The nanobody in this series covered a surface of Pseudomonas quinol monooxygenase YgiN where a helical stretch lies beside beta strands, mixing hydrophobic side chains with charged ones. All structures were computed rather than measured, as was every verdict on whether a swap strengthened, weakened or preserved binding.

Target sequence: MNVQSASRVVLVHTHEHLLADCGQLLRDSVDLANDDAGCVDCQLHSDAPGLGRWIIQGVWLSEDSMRMSVERVFQPLFDGLIASNALLSIRVCQDERTAGVFEDKPNHAAFDTFF

Starting nanobody: QVQLQESGGGLVQPGGSLRLSCAASGFTFSYYSMYWVRQAPEKGLEWVSTITSRGDTKYYKDSVKGRFTVSRDNAKNTLYLQMNSLKPEDAAQYYCAKLPDFGDVPEGEEELFEYRGQGTQVTVSS

Folding the sequences together gives this model.
Amino acid sequence: MNVQSASRVVLVHTHEHLLADCGQLLRDSVDLANDDAGCVDCQLHSDAPGLGRWIIQGVWLSEDSMRMSVERVFQPLFDGLIASNALLSIRVCQDERTAGVFEDKPNHAAFDTFF
Amino acid sequence: QVQLQESGGGLVQPGGSLRLSCAASGFTFSYYSMYWVRQAPEKGLEWVSTITSRGDTKYYKDSVKGRFTVSRDNAKNTLYLQMNSLKPEDAAQYYCAKLPDFGDVPEGEEELFEYRGQGTQVTVSS
Repeated sequence: MNVQSASRVVLVHTHEHLLADCGQLLRDSVDLANDDAGCVDCQLHSDAPGLGRWIIQGVWLSEDSMRMSVERVFQPLFDGLIASNALLSIRVCQDERTAGVFEDKPNHAAFDTFF
Repeated sequence: QVQLQESGGGLVQPGGSLRLSCAASGFTFSYYSMYWVRQAPEKGLEWVSTITSRGDTKYYKDSVKGRFTVSRDNAKNTLYLQMNSLKPEDAAQYYCAKLPDFGDVPEGEEELFEYRGQGTQVTVSS
């Protein structure tokens, strides 16, 4: 296990006319990510109602655990959104202030004893 | 620094074939889905094809399905697009592209296909 957890905030902009379909896909993907053993917590929020702007916030035990979730869950999600012409943009950040403050981050220290 | 270099474009007649290549460096190529996009004069970028990081899933715009084949060689950090049965509407500057994901943390907001090369021109004329 790495000595430091990984945390990311992803700003996703989807087309407004696909809000319900995109919202469901994003929620399903976040739920799948939470099933990954190395995922501490992953959440989906909407930045503004009806504007097709979404915030994915995730915390993983390590960079390797995050990369596994990205490969298995998030890359297929974004590939599919692009293929269906639903995705306008994405932005990946480490700074929660850029995407707003989220109080539901789990405690990383309780698990970070393994490697 | 992400670096992408397209090649293999040229002039062909309708019905002809071309094979595009994209050499990648500055990132771990095998971790990312790769994209082919194109741009005709005075038009926006148009998505053409996607291949997943392991190459096990491929997506195509409907108008190229059955004619174009995307592939990758992760040992050579190279992306390919085989284009058969070319039509005049396929004429464009072709780019390979990479999207940011959770494992790649760029500063600022990114346009959808901002990480792309200089492109290679495909011209189809009768």

At the start, the binder's CDR1 and CDR2 loops faced the target's helical stretch, from Arg67 to Ala83, while CDR3 reached across to the strands. Each trial was built on the best design so far, called the parent sequence.

## Trial 1: T50Y

The binder's Thr50, in CDR2, rested against the target's Asp79. Due to T50Y, the predicted interaction was undermined. The variant could not be placed reliably, perhaps because a tyrosine ring needed more room than the site offered.

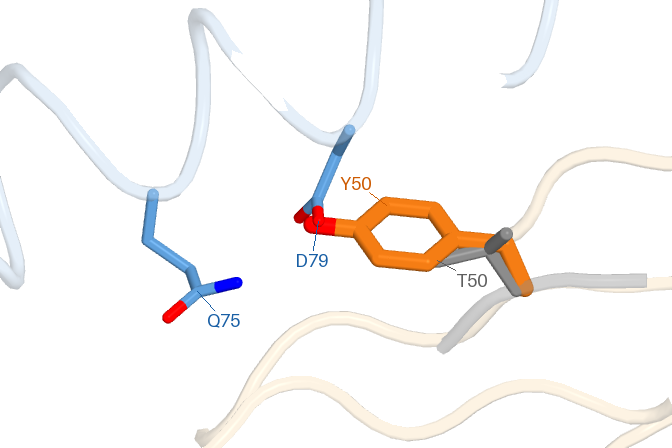
T50Y near the target's Gln75 and Asp79, with the old side chain gray, the new one orange and target residues blue. Only one of the repeated predictions is pictured each time, with dashes for its possible hydrogen bonds; the text follows the consensus of the predictions, so the two can differ.

## Trial 2: T52M

Thr52, also in CDR2, only grazed the target's Asp79. The T52M variant's predicted affinity probably sank below the parent sequence's. No dependable pose emerged, so crowding by the longer methionine was only a guess.

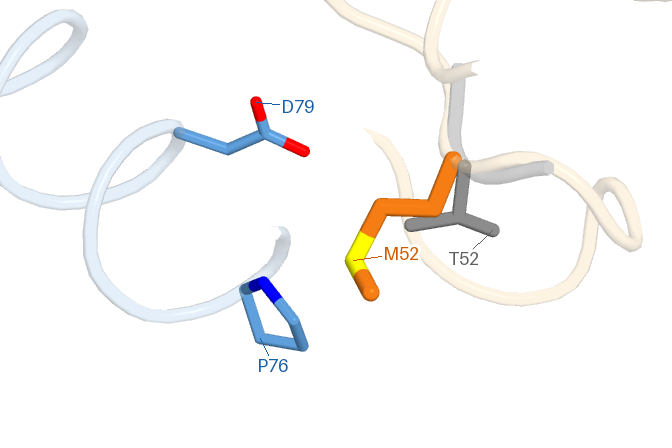
T52M beside the target's Pro76 and Asp79.

## Trial 3: E109Q

Glu109 in CDR3 brushed the target's Ser89 and Arg91. After E109Q, the binder was predicted to hold on more tightly than the parent sequence, and the swap was kept. Glutamine lightly touched the target's Ile90 and Arg91. Losing the negative charge may have helped, though these faint contacts did not show why.

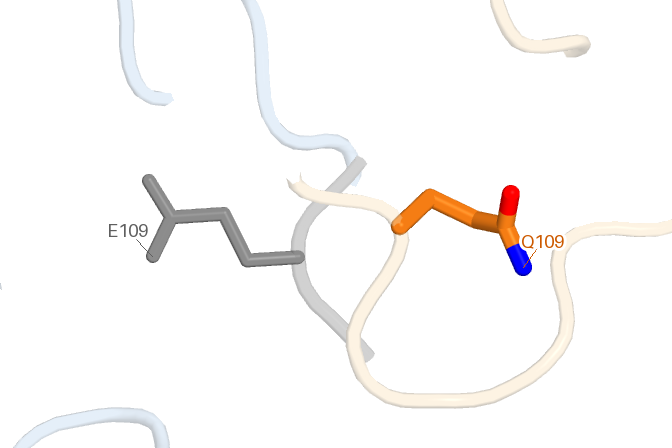
E109Q, with no target residue close enough to draw.

## Trial 4: T52N+Q109G

The binder's Thr52 skimmed the target's Asp79, and its Gln109 skimmed Ile90 and Arg91. The computed effect of T52N+Q109G on binding was an improvement, so both were carried forward. Asn52 stayed near Asp79, Gly109 lay along the target's Arg91 to Cys93, and the binder's Val105 gained contact with Cys93. Glycine may have let CDR3 settle against the strand, but neither swap was tested alone.

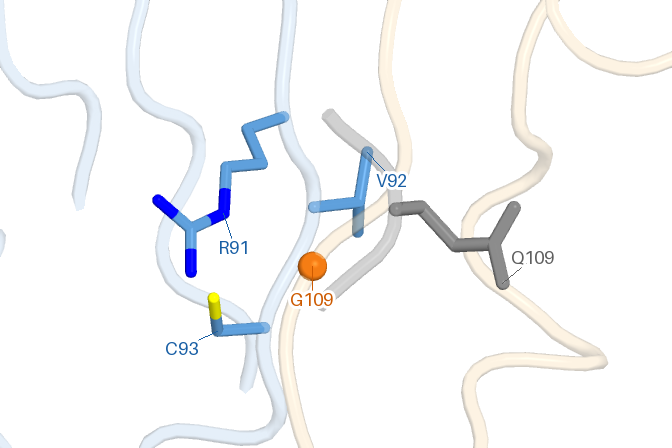
Q109G alongside the target's Arg91, Val92 and Cys93.

## Trial 5: Y31D+Y59R+F102Y

Tyr31 in CDR1 met the target's Arg67 and Gln75, and Tyr59 in CDR2 met Ala83. CDR3's Phe102 sat in a hydrophobic target pocket including Val10, Met66, Val70, Phe74 and Phe78. Due to these swaps, the modelled interaction was severely undermined. The binder shifted, and although its Arg59 formed a salt bridge with the target's Asp79, Asp31 and Tyr102 only grazed the target's Arg67. The pocket may have rejected tyrosine's hydroxyl, which is costly to bury without a partner.

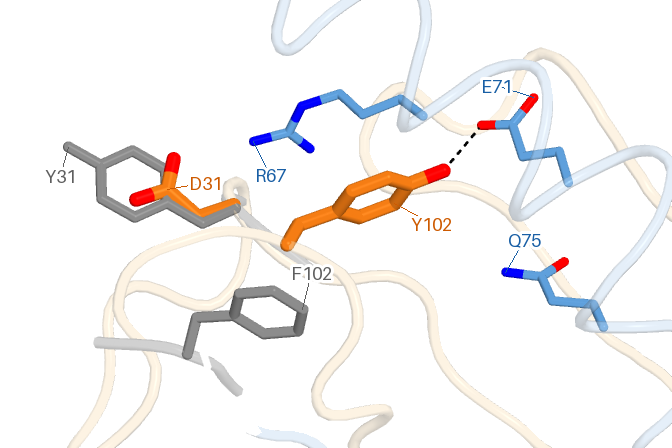
F102Y and Y31D with the target's Arg67, Glu71 and Gln75.

## Trial 6: V105M+G109I+E110F

In CDR3, Val105 pressed on the target's Arg8, Val92 and Cys93, while Gly109 and Glu110 skirted the target strand around Arg91. This variant's computed affinity probably fell below the parent sequence's. Ile109 leaned on Arg91, but Met105 lost steady contact and Phe110 hardly reached the target. The added bulk plausibly kept the loop from lying flat.

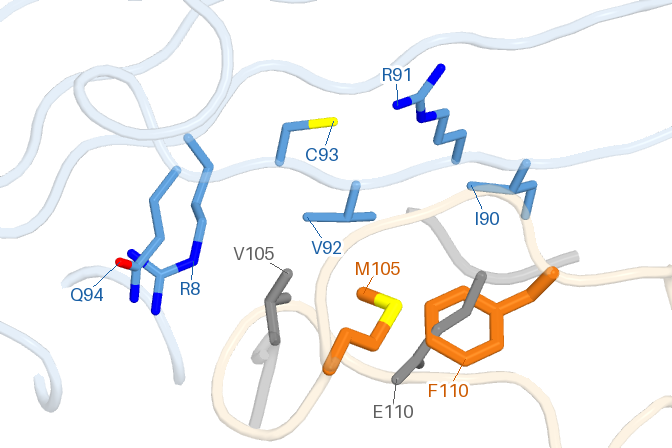
V105M and E110F with the target's Arg8 and Ile90 to Gln94.

## Trial 7: G109D+F113V

The binder's Gly109 lay near the target's Arg91, and its Phe113 covered the target's Ile82. After G109D+F113V, the binder was expected to hold on far more loosely than the parent sequence. Its position became uncertain. Either the renewed negative charge or the smaller cover over Ile82 could have been responsible.

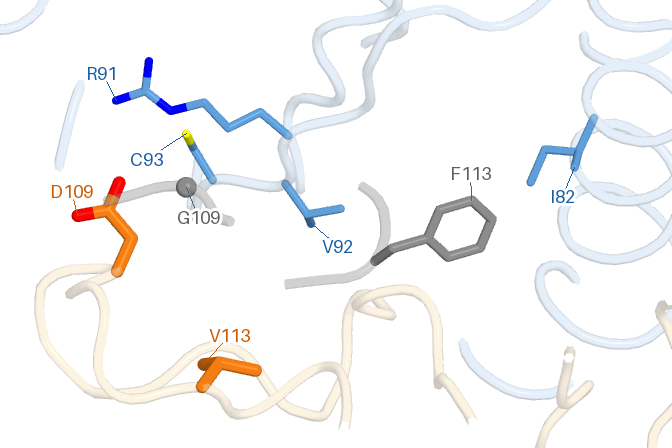
G109D and F113V with the target's Ile82 and Arg91 to Cys93.

## Trial 8: N52R+L99R+L112I

The binder's Asn52 brushed the target's Asp79. In CDR3, Leu99 contacted the target's Phe78 and Ile82, and Leu112 its Leu87, Ser89 and Ile90. The predicted effect on binding was a large reduction, with no trustworthy pose. Putting charged Arg99 against a hydrophobic patch was a likely cause, though it was not isolated.

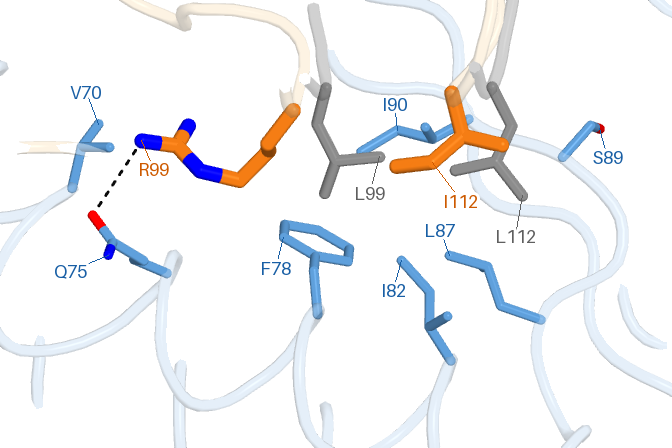
L112I and L99R near target residues including Phe78, Ile82, Leu87 and Ile90.

## Trial 9: G103W+L112T

CDR3's Gly103 lightly touched the target's Arg8, Glu63 and Met66, while Leu112 lay on the target's Leu87, Ser89 and Ile90. Due to G103W+L112T, the computed interaction was badly undermined. Trp103 reached the target's Arg67 and Val70, but Thr112 came away and the binder's Phe113 left Ile82. Small, polar threonine was probably a poor stand-in for leucine, though tryptophan could also have displaced the loop.

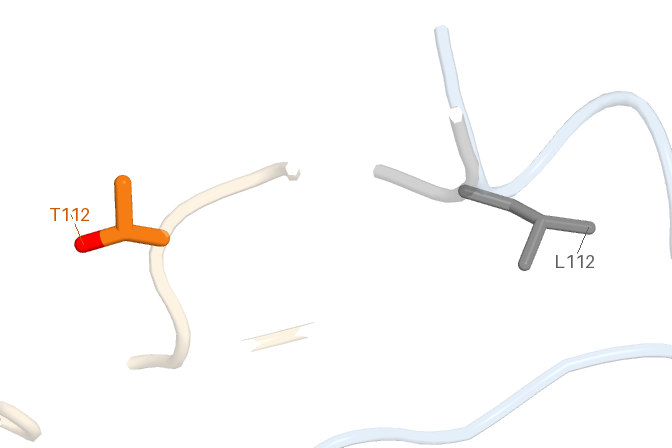
L112T, with no target residue near enough to show.

## Trial 10: Y31S+E111A

The binder's Tyr31 lay against the target's Arg67 and made a backbone hydrogen bond to Gln75. CDR3's Glu111 grazed the target's Ile90 and Arg91. The Y31S+E111A variant's predicted affinity probably dropped below the parent sequence's. Ser31 kept the hydrogen bond but lost Arg67, and Ala111 made no lasting contact. The ring's packing against arginine may have been what was missed.

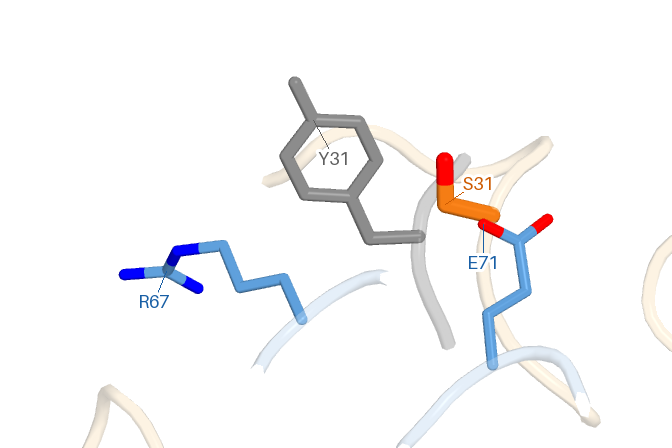
Y31S with the target's Arg67 and Glu71.

## Trial 11: Y32L+V105D+E111L

Tyr32 in CDR1 just reached the target's Gln75. In CDR3, Val105 sat on the target's Arg8, Val92 and Cys93, and Glu111 brushed its Ile90 and Arg91. After these swaps, the modelled binder held on more tightly, and all three entered the parent sequence. Leu32 still only grazed Gln75, and neither Asp105 nor Leu111 held a steady contact. The binder's Ser33 settled against Gln75 as Tyr31 lost its bond there, hinting at a CDR1 adjustment without clearly explaining the gain.

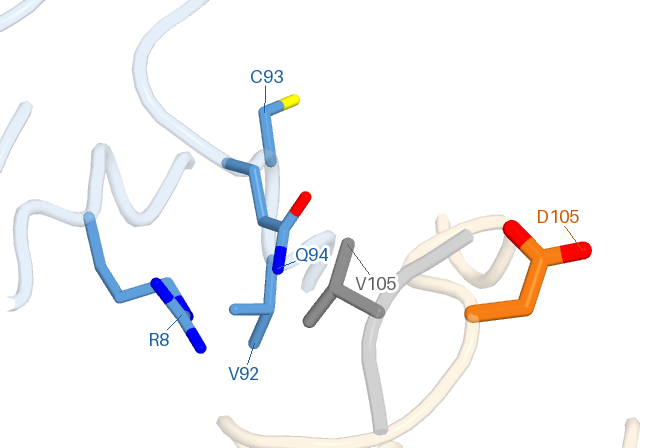
V105D with the target's Arg8, Val92, Cys93 and Gln94.

## Trial 12: S33D+T50S+P100A

The binder's Ser33 touched the target's Gln75 and hydrogen-bonded to Asp79, which CDR2's Thr50 also contacted. CDR3's Pro100 rested on the target's Ile90 and Val92. Judged against the parent sequence, the computed effect on binding was a large reduction. Asp33 sat close to Asp79, where like charges presumably repelled, and the smaller Ser50 and Ala100 lost their hold.

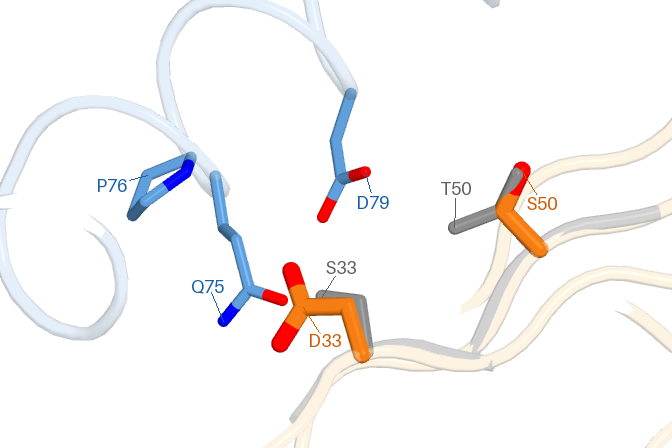
S33D and T50S facing the target's Gln75, Pro76 and Asp79.

## Trial 13: L32N+L111P+E114A

The binder's Leu32 skimmed the target's Gln75, while CDR3's Leu111 and Glu114 had no stable target partners. Due to these swaps, the predicted interaction was weakened. The new residues' contacts were much the same, and the binder's Ser33 even gained a hydrogen bond to Gln75, leaving the loss unexplained. Proline may have restricted CDR3's shape.

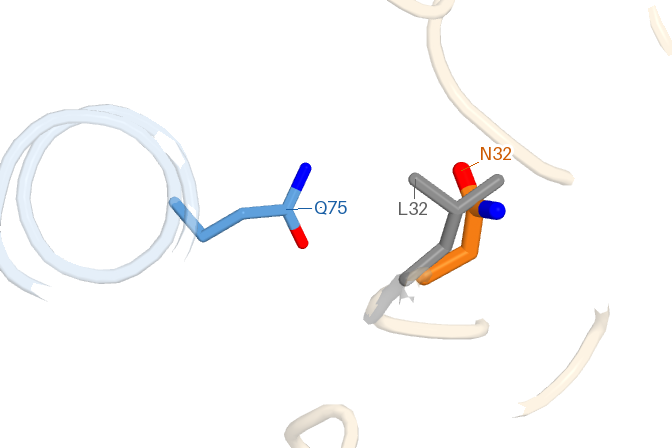
L32N next to the target's Gln75.

## Trial 14: S33T+F102L

The binder's Ser33 engaged the target's Gln75 and Asp79, while Phe102 filled the hydrophobic pocket and made a backbone hydrogen bond to the target's Arg8. The S33T+F102L variant's modelled affinity probably sank far below the parent sequence's. No reliable pose was found. Leucine may have underfilled the pocket, or threonine's extra methyl may have crowded the helix.

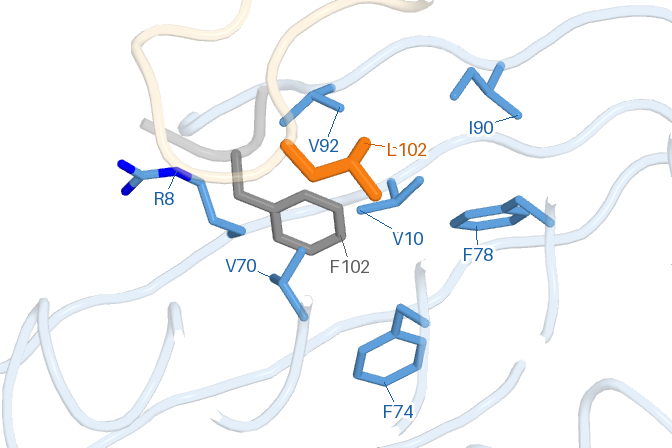
F102L among target residues including Val10, Val70, Phe74 and Phe78.

## Trial 15: R54N+L99M+F102S

Arg54 in CDR2 formed a salt bridge with the target's Glu71. The binder's Leu99 covered the target's Phe78, Ile82 and Ile90, and Phe102 occupied the pocket. After these swaps, the binder was predicted to hold on more loosely than the parent sequence. Asn54 lost the bridge, Met99 lost Ile82, and Ser102 only brushed the target's Val92 and Gln94. New hydrogen bonds from CDR1 to the target's Gln75 may have cushioned these losses.

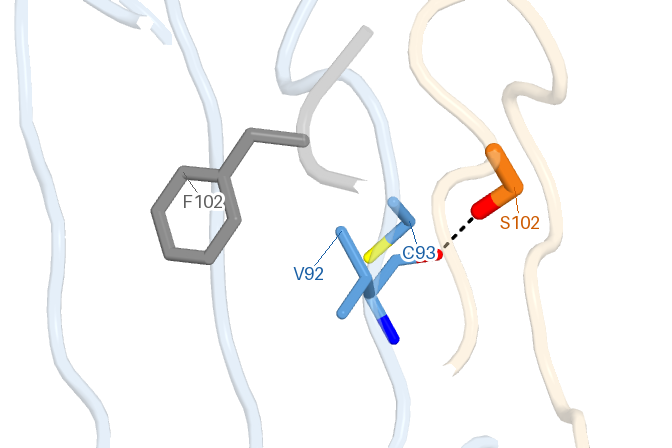
F102S near the target's Val92 and Cys93.

## Trial 16: D105V+L111E

Neither Asp105 nor Leu111 in CDR3 touched the target steadily, and these swaps restored the starting residues. Their predicted effect on binding was an improvement, and both were kept. Val105 nestled against the target's Arg8 and Val92 to Gln94, while Glu111 grazed the target's Leu88. The binder's Glu107 gained a backbone-to-backbone hydrogen bond with Val92. Valine plausibly helped pin the loop to the strand, though Glu111 may have contributed.

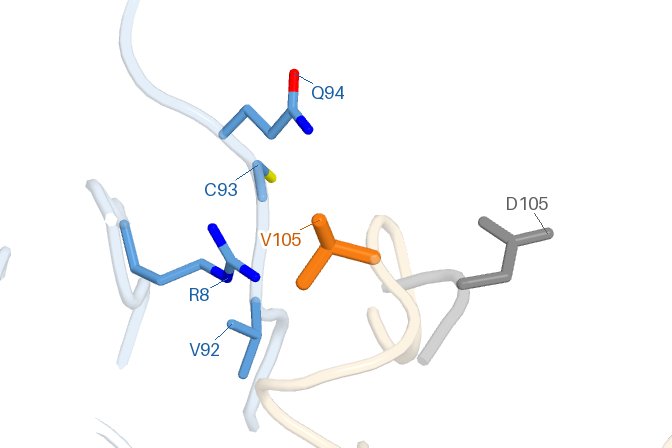
D105V with the target's Arg8, Val92, Cys93 and Gln94.

## Trial 17: F113L

CDR3's Phe113 rested on the target's Ile82. With F113L, the predicted strength of the interaction was essentially undisturbed, and the parent sequence stayed. The pose shifted, and Leu113 met the target's Ala110 and Phe111 instead. New hydrogen bonds from the binder's Ser33 and Ser53 to the target's Gln75 may have offset contacts lost by its own Tyr35, Leu99 and Pro100.

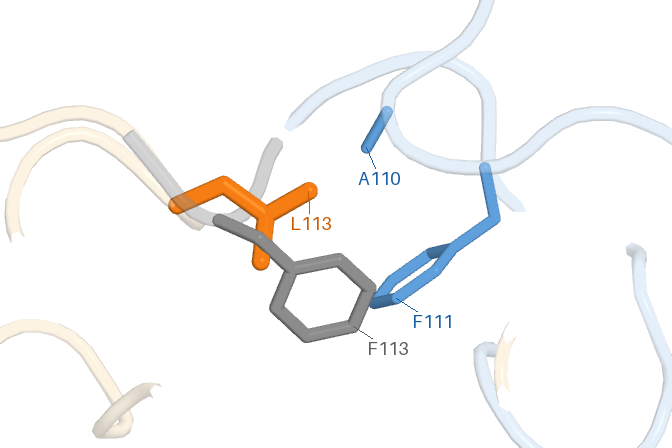
F113L with the target's Ala110 and Phe111.

## What the predictions favor

The best design came from trial 16. It differed from the start by Y32L+T52N+E109G and was predicted to bind far better. Only Y32L separated it from the trial 4 design, so that swap appeared useful despite its slight contact.

Final nanobody: QVQLQESGGGLVQPGGSLRLSCAASGFTFSYLSMYWVRQAPEKGLEWVSTINSRGDTKYYKDSVKGRFTVSRDNAKNTLYLQMNSLKPEDAAQYYCAKLPDFGDVPEGGEELFEYRGQGTQVTVSS

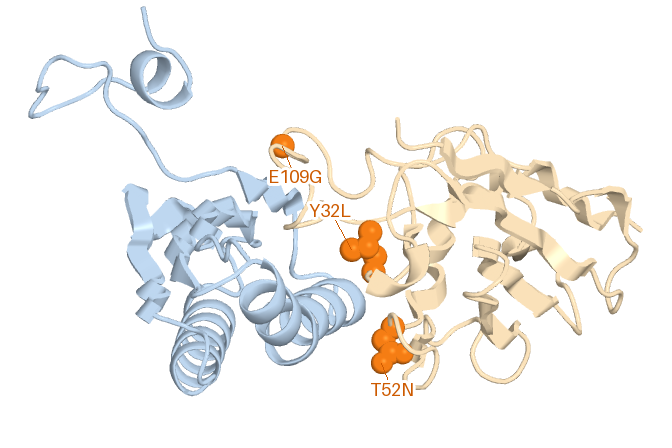
The final complex, with the target pale blue, the binder pale orange and side chains that differ from the start as orange spheres.

The predictions favor a hydrophobic CDR3: Phe102 in the target's pocket, Leu99 over its Phe78 and Ile82, Pro100 and Val105 around its Val92, and Leu112 on its Leu87. Binder position 113 accepts phenylalanine or, in a shifted pose, leucine. They also favor a loop lying close along the strand, with the backbones of the binder's Glu107, Gly109 and Leu112 bonded to those of the target's Val92, Ile90 and Leu88.

Along the target's helix, the preferred partners are the binder's Ser33 and Tyr35 for hydrogen bonds to Gln75 and Asp79, its Tyr31 against Arg67, and its Arg54 and Asp101 for salt bridges to Glu71 and Arg67. Leucine suits binder position 32, and compact side chains suit 50 and 52.

Though much of the evidence came from combined swaps, the predictions argue against bulk at binder positions 50 and 52, negative charge at 33 or 109, charged or polar residues at 99 and 112, and even modest changes to Phe102.